Side-chain choices in a minibinder against a Selenomonadales helix-turn-helix protein

The target was a helix-turn-helix protein from Selenomonadales, possibly a single domain of it: MDITKRIIELRELKGYSTNKLAAIAGLSQGFVRQIELGEKQPTVDSMSKICAGLGISLSDFFSDEETEIPIDIKQLVTIAKTLTPGQREALQLFLERMKNDIQ

The starting design was a minibinder of 84 residues: SPLEAEMYELTMQLIEKLKKMIPILNEIDRIMAARGKPITPDRPLTEEEADEVLEEMGDPAIKKLGIEMVLLMRRLAEVMAAMQ

A model of the two together, with the target as the first chain:
């Protein structure tokens, strides 16, 4: 598992900038940027704060199965990543409203 | 297994429908930008704005697409849970 790539991937799915993730996690912007650039390795404490900011547990972050994710599901995630964070929020709002129409 | 086959089929249908949503989301962006209200994470689309934009677009296929995606997502979640 590439910890740096996974942090970036999860942050982008949440629609957070590096600076917003740092603020939510209670870490400095420079430190989080250095982690994302691979210039620093996160400690267990900083990793826990990053995960809490991303809304997942530390065990969820490391549980992994990345190599066992079906290719079709990876394709779905890849397409979702082509959306801007604003478009992802708009899509979520639209789908939530459609749930009401289904009853 | 039958569950794995169903998961694959549901996922491929979701992929196809998400691809159809992309131009719709792009059009929503264009309409909101033209109103001077570009959608950003700090200024997300509101429910009122979504209703207004969808009414302006006036395409009943958009609502149908959304309902189909919700149903596929619900079924996929059930299948994935059953595979645990």
């Amino acid at each position: 598992m590439d910890i740096t790539k996974r942090i970036i991937e999860l942050r982008e799915l949440k629609g957070y900038s590096t600076n917003k993730l740092a603020a939510i996690a209670g870490l400095s912007q420079g430190f989080v940027r250095q982690i994302e650039l691979g210039e620093k390795q996160p400690t267990v404490d900083s990793m826990s704060k990053i995960c809490a900011g991303l809304g997942i547990s530390l065990s969820d972050f490391f549980s992994d199965e990345e190599t066992e994710i079906p290719i079709d599901i990876k394709q779905l995630v890849t397409i979702a990543k082509t959306l801007t964070p604003g478009q992802r929020e708009a899509l979520q709002l639209f789908l939530e409203r459609m749930k009401n129409d289904i009853q | 297994s039958p569950l794995e086959a169903e998961m694959y089929e549901l996922t491929m249908q979701l992929i196809e429908k998400l691809k159809k949503m992309i131009p719709i989301l792009n059009e929503i962006d264009r309409i909101m930008a033209a109103r001077g209200k570009p959608i950003t994470p700090d200024r997300p689309l509101t429910e009122e704005e979504a209703d207004e934009v969808l009414e302006e677009m006036g395409d009943p296929a958009i609502k149908k697409l959304g309902i189909e995606m919700v149903l596929l997502m619900r079924r996929l979640a059930e299948v994935m849970a059953a595979m645990q």

The site lay along the helices in the C-terminal part of the target. Much of it was nonpolar, running from I73, L76 and I79 through L91, F94 and L95 to M98 and I102, with polar partners at D72, Q87, R97 and D101. Binder helix 1 followed the target from P70 to F94, helix 2 met F94 and R97, and helix 3 covered the stretch from F94 to I102. All structures and outcomes here were computed by structure prediction, and real binding may differ.

1. K63->R, in binder helix 3, was predicted to be neutral relative to the starting design. The lysine had rested against target M98 and D101 and formed a salt bridge with the aspartate. Arginine kept the bridge and the M98 contact, although it no longer packed against D101. Both side chains carry a positive charge at the end of a flexible stalk, which probably made them interchangeable here. The starting design remained the running best.

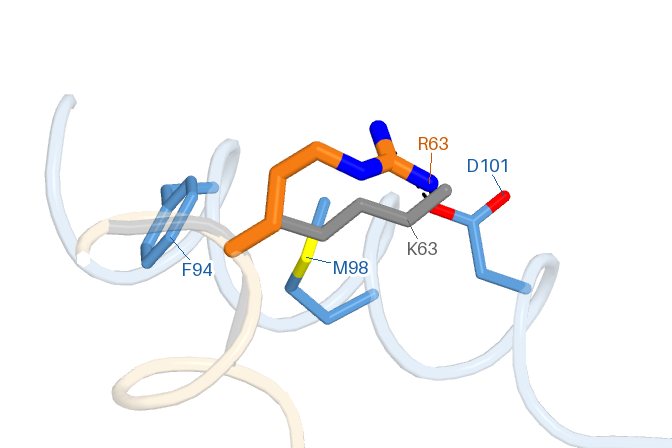
Binder K63->R near target F94, M98 and D101, with the old side chain in gray, the new one in orange and target residues in blue. These views use one predicted model apiece and draw its polar contacts as dashes; the description keeps to bonds found in a majority of the models.

2. M12->N, in binder helix 1, made no appreciable difference in silico and was not kept. The methionine had only grazed target D72 and Q75, and the shorter, polar asparagine had no consistent partner. With so little contact to begin with, there was presumably little to lose.

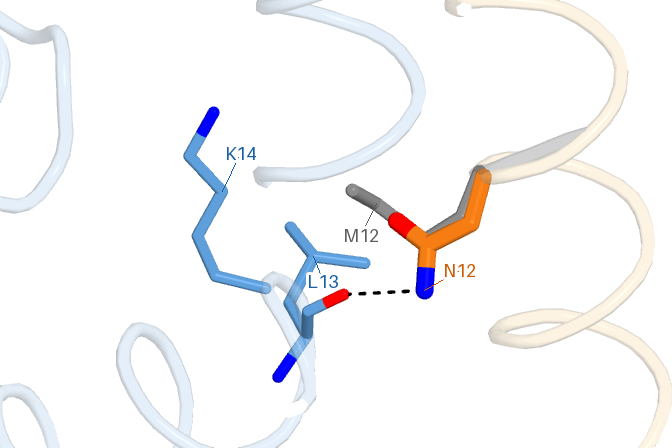
Binder M12->N, with target L13 and K14.

3. A50->L, in binder helix 2, outperformed the running best in silico. Alanine had scarcely reached target L93, whereas leucine lay against L93, F94 and R97. The larger aliphatic side chain likely filled space beside this target helix, where even arginine offers a nonpolar stalk to lean on. Elsewhere, binder L14 lost its contact with target L76. The variant became the running best, and L50 was carried forward.

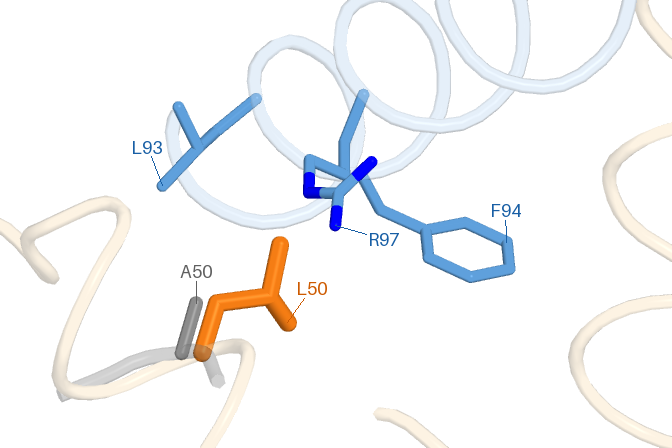
Binder A50->L beside target L93, F94 and R97.

4. L54->Y, one turn further along binder helix 2, was predicted to destabilize the complex. Leucine had sat against the ring of target F94, but tyrosine made no lasting contact with the target. The salt bridge from binder E47 to target R97 also disappeared. Binder L14 touched target L76 again and binder K63 paired with target D101, yet these gains did not compensate. A plausible reading is that the rigid, hydroxyl-bearing ring could not fit where leucine had. L54 was retained.

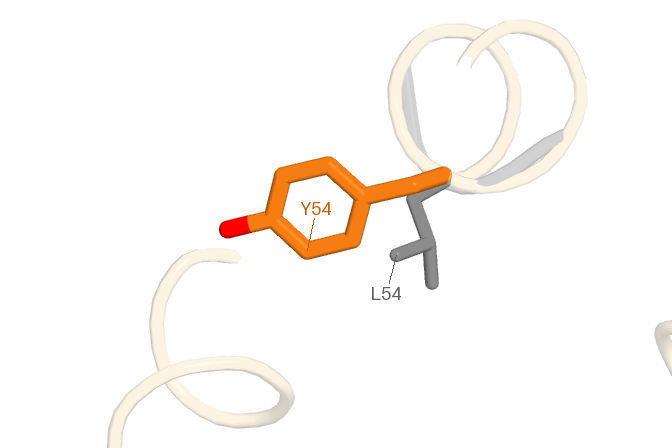
Binder L54->Y, with the old binder overlaid on the new pose and no target residue near enough to be drawn.

5. I62->R, in binder helix 3, was predicted to be deleterious. Isoleucine had been another nonpolar neighbor of target F94, and arginine only brushed that ring. A new contact between binder L45 and target A90 did not offset the change. The cost probably came from exchanging a compact hydrophobic group for a long, charged one that prefers water. The running best kept I62.

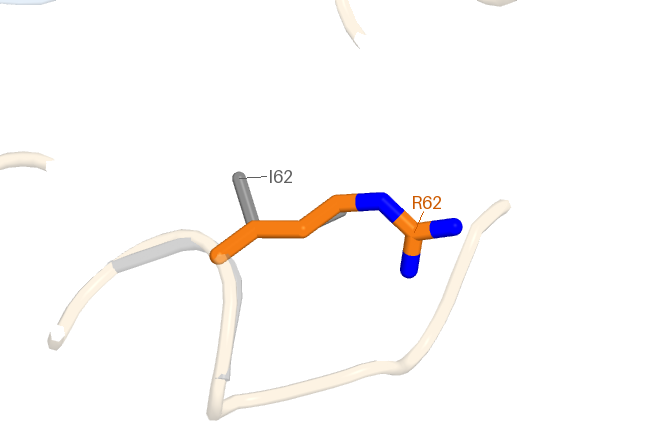
Binder I62->R in an overlay of the old binder on the new pose, with no target residue within drawing distance.

6. With D51->Q, in binder helix 2, the design performed about as well in silico as the running best. Aspartate had formed a salt bridge with target R97, while glutamine found no regular partner, and binder E47 also stopped packing against R97. The bridge thus seemed dispensable, perhaps because exposed ion pairs gain little over the same charges surrounded by water. The edit was not adopted.

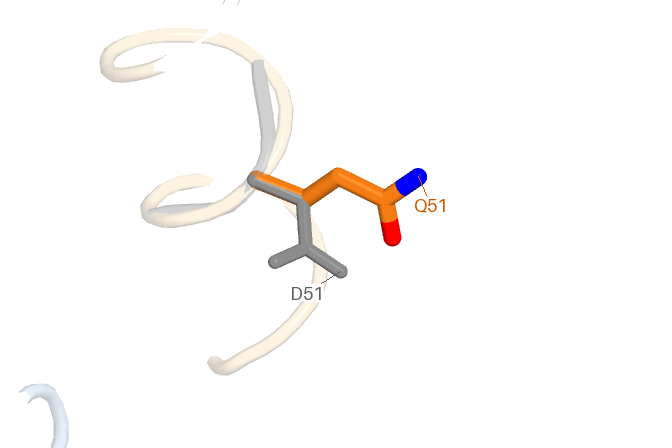
Binder D51->Q, with the old binder superimposed on the new pose and no target residue close enough to appear.

7. D51->I, a nonpolar substitution at the same binder position, was predicted to be neutral. Isoleucine replaced the salt bridge with simple packing against target R97, while binder E47 and L50 both ceased to pack against that arginine. The edit may have redistributed contact around R97 without improving it. D51 stayed in the running best.

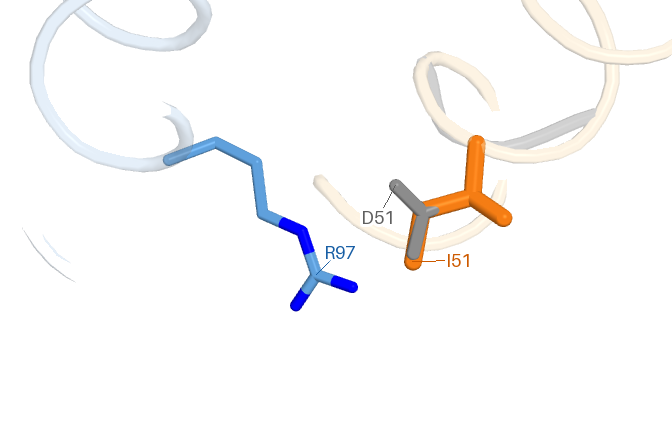
Binder D51->I next to target R97.

8. I28->W, in binder helix 1, was predicted to be beneficial. Isoleucine had made no sustained contact, whereas the broad indole of tryptophan reached target A90 and F94. The small alanine and the aromatic phenylalanine offer a suitable surface for a flat ring, which may explain the gain. However, the other end of the helix changed partners too: binder Y8 left target D72 and hydrogen-bonded to the backbone of target P42, and binder E4 hydrogen-bonded to target S59. Binder L25 and L45 lost touch with target A90 and L93, respectively. The benefit therefore could not be assigned to the ring's own contacts alone. The variant, carrying I28->W/A50->L, became the running best.

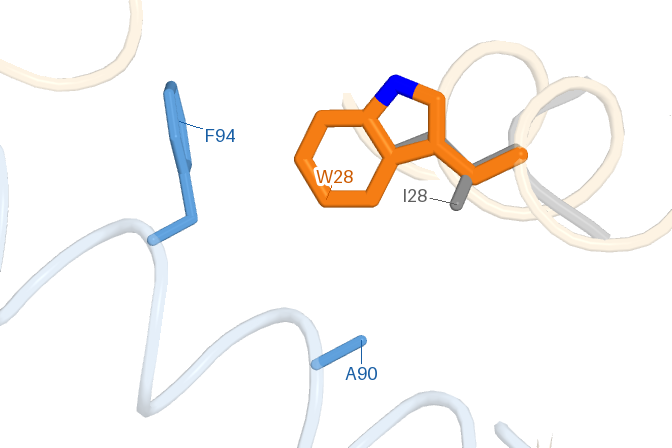
Binder I28->W alongside target A90 and F94.

9. D51->Q, now made in the design containing W28, left the computed outcome essentially unchanged. This time the glutamine lay against target R97 and hydrogen-bonded to it in place of the salt bridge. Binder Y8 returned to target D72, and the contacts with target P42 and S59 vanished. Glutamine had now been tolerated both with and without a partner, suggesting that position 51 did not need a negative charge. The running best was unchanged.

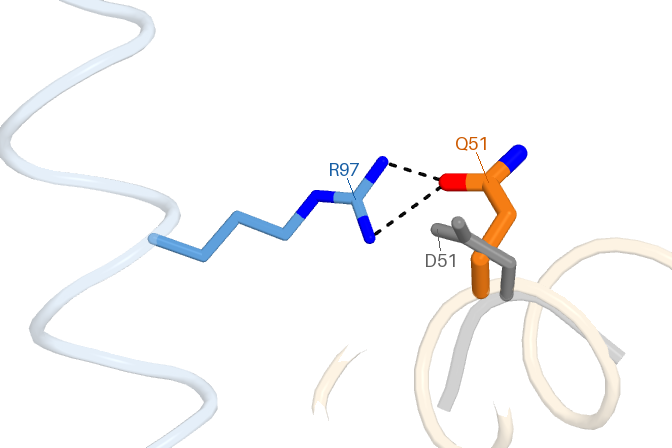
Binder D51->Q, shown with target R97.

10. D29->E, in binder helix 1, was predicted neither to stabilize nor to destabilize the complex. Both acids touched target Q87 and hydrogen-bonded to it, so the extra methylene was apparently easy to accommodate. A backbone hydrogen bond appeared between binder E47 and target R97. Once again binder Y8 moved to target D72 and the contacts with target P42 and S59 were lost, which suggested that those contacts counted for little. D29 was kept.

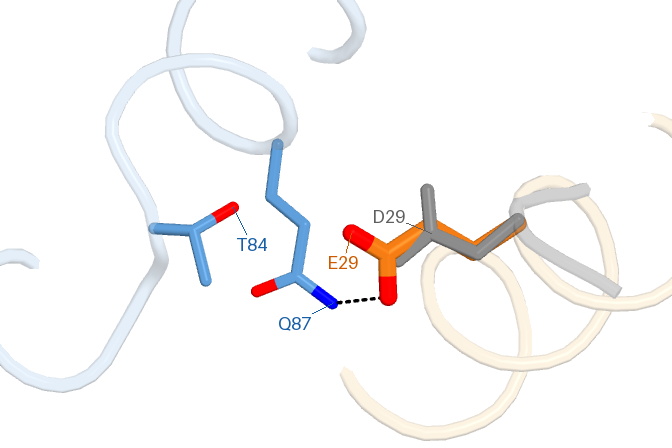
Binder D29->E near target T84 and Q87.

11. R74->H, in binder helix 3, roughly matched the running best in silico and was not carried forward. Arginine had only skimmed target K99 and I102, and the shorter histidine made no persistent contact. The hydrogen bond from binder E4 to target S59 was also lost. Position 74 seemed too peripheral for this change in charge and length to matter.

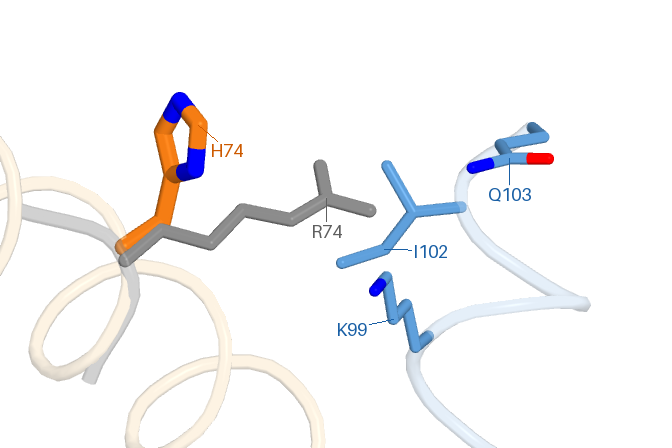
Binder R74->H, with target K99, I102 and Q103.

12. For Y8->A, in binder helix 1, the predicted effect was neutral. In the running best, the tyrosine had hydrogen-bonded to the backbone of target P42 and leaned on target V44 and F62. Alanine kept none of this, and binder E4 and M7 also parted from target S59 and P70, respectively. The contacts alone did not explain such tolerance, although the tyrosine's shifting partners in earlier variants suggested that it had never been firmly seated. Y8 remained in place.

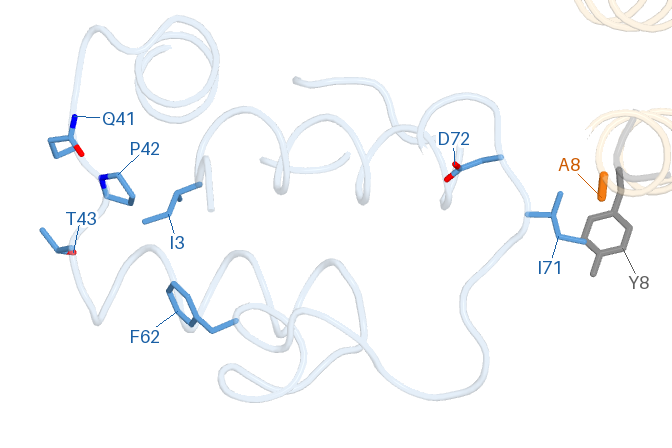
Binder Y8->A, with target residues including P42, F62, I71 and D72.

13. M7->R, in binder helix 1, was predicted to stabilize the complex. Methionine had touched target P70. Arginine preserved that contact, extended it to target I73 and formed a salt bridge with target D72. It probably suited this mixed surface because its stalk could lie on the nonpolar residues while its charged tip met the acid. Nearby, binder Y8 and M12 settled against target D72 and binder T11 against target L76, while the contacts with target P42 and S59 disappeared. The running best now carried M7->R/I28->W/A50->L.

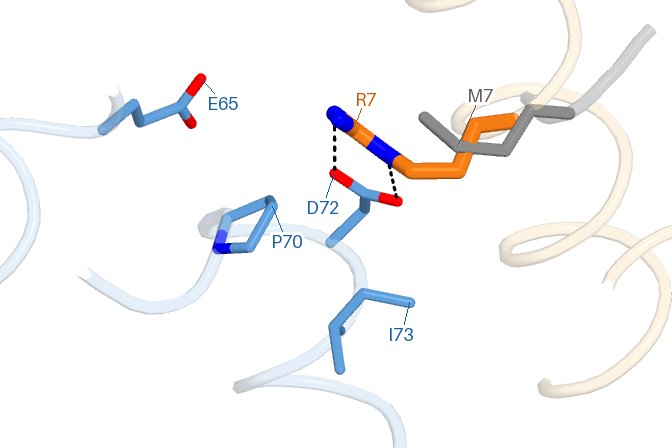
Binder M7->R among target E65, P70, D72 and I73.

14. L50->Y, in binder helix 2, underperformed the running best in silico. Tyrosine met the same target residues as leucine, namely L93, F94 and R97, so the contacts did not account for the difference. Since leucine had also done better than alanine, the position may favor a medium-sized aliphatic group, with alanine too short and tyrosine too bulky or polar. L50 was retained.

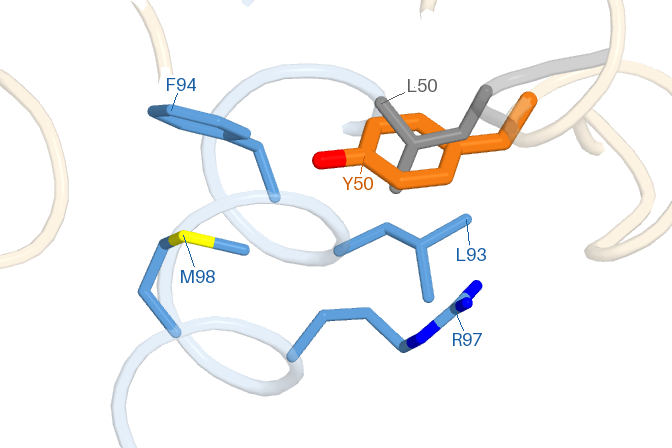
Binder L50->Y beside target L93, F94, R97 and M98.

15. W28->Q, in binder helix 1, was predicted to be neutral. Tryptophan had covered target A90 and F94, whereas glutamine made only glancing contact with A90. Binder E47 gained packing against target R97, and binder loop residue P41 drew away from target P85. Despite the earlier gain from tryptophan, its ring appeared unnecessary in a design that already contained R7. W28 stayed in the running best.

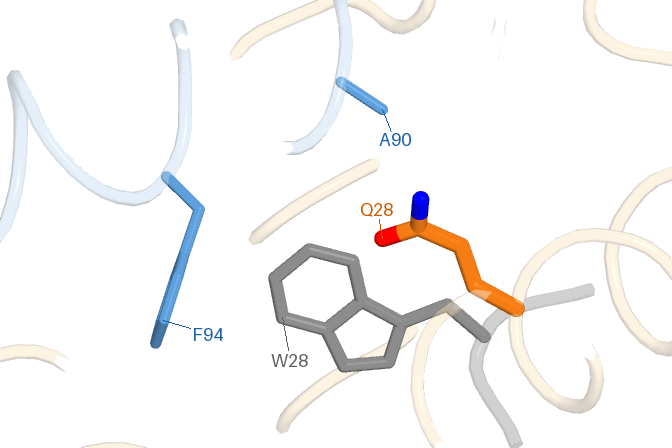
Binder W28->Q near target A90 and F94.

16. W28->M, at the same binder position, came out about level with the running best in silico and was not adopted. Methionine gave up the contacts with target A90 and F94 and held no others, although binder L25 came to rest against A90. A polar and a nonpolar replacement had thus both matched tryptophan, and the contacts did not reveal why isoleucine had fared worse. R7 may have reduced the dependence on this position, but isoleucine was never tested alongside it.

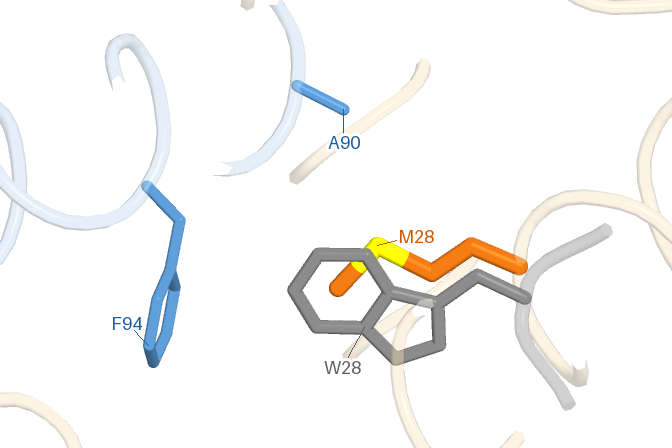
Binder W28->M, with target A90 and F94.

The best design overall was variant 13, carrying M7->R/I28->W/A50->L, which outperformed the starting design in silico by a large margin and had a confidently predicted interface. Its sequence was: SPLEAERYELTMQLIEKLKKMIPILNEWDRIMAARGKPITPDRPLTEEELDEVLEEMGDPAIKKLGIEMVLLMRRLAEVMAAMQ

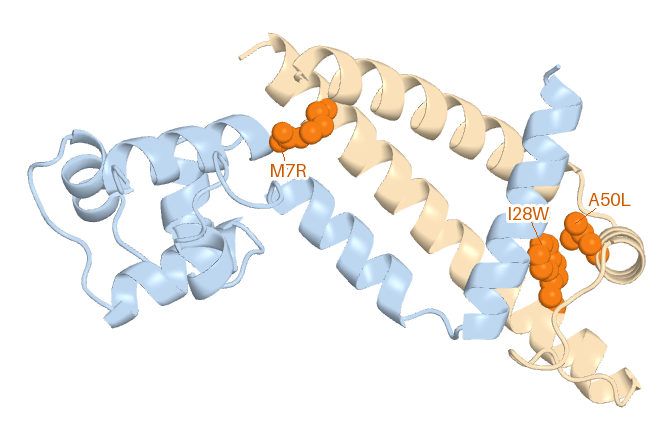
The whole final complex, with the target in pale blue, the binder in pale orange and the side chains from M7->R/I28->W/A50->L as orange spheres.

Taken together, the predictions favored a binder that surrounded target F94 with aliphatic side chains: leucine at position 50, also reaching target L93 and R97, leucine at 54 and isoleucine at 62. At the other end of the site they favored arginine at binder position 7, paired with target D72 and lying against target P70 and I73. Tryptophan at binder position 28 was preferred to isoleucine, though glutamine and methionine served about as well once R7 was present. The modelled interface also included the nonpolar faces of binder helix 1 (I15, L18, M21, L25) and helix 3 (I67, V70, M73), and hydrogen bonds from binder N26 and D29 to target Q87. Of these, only position 29 was varied, and it accepted either acid.

Binder positions 8, 12, 51, 63 and 74 tolerated the substitutions tried, even where a hydrogen bond or salt bridge was removed. The predictions argued against tyrosine at 50 or 54, arginine at 62, and leaving a side chain as small as alanine at 50.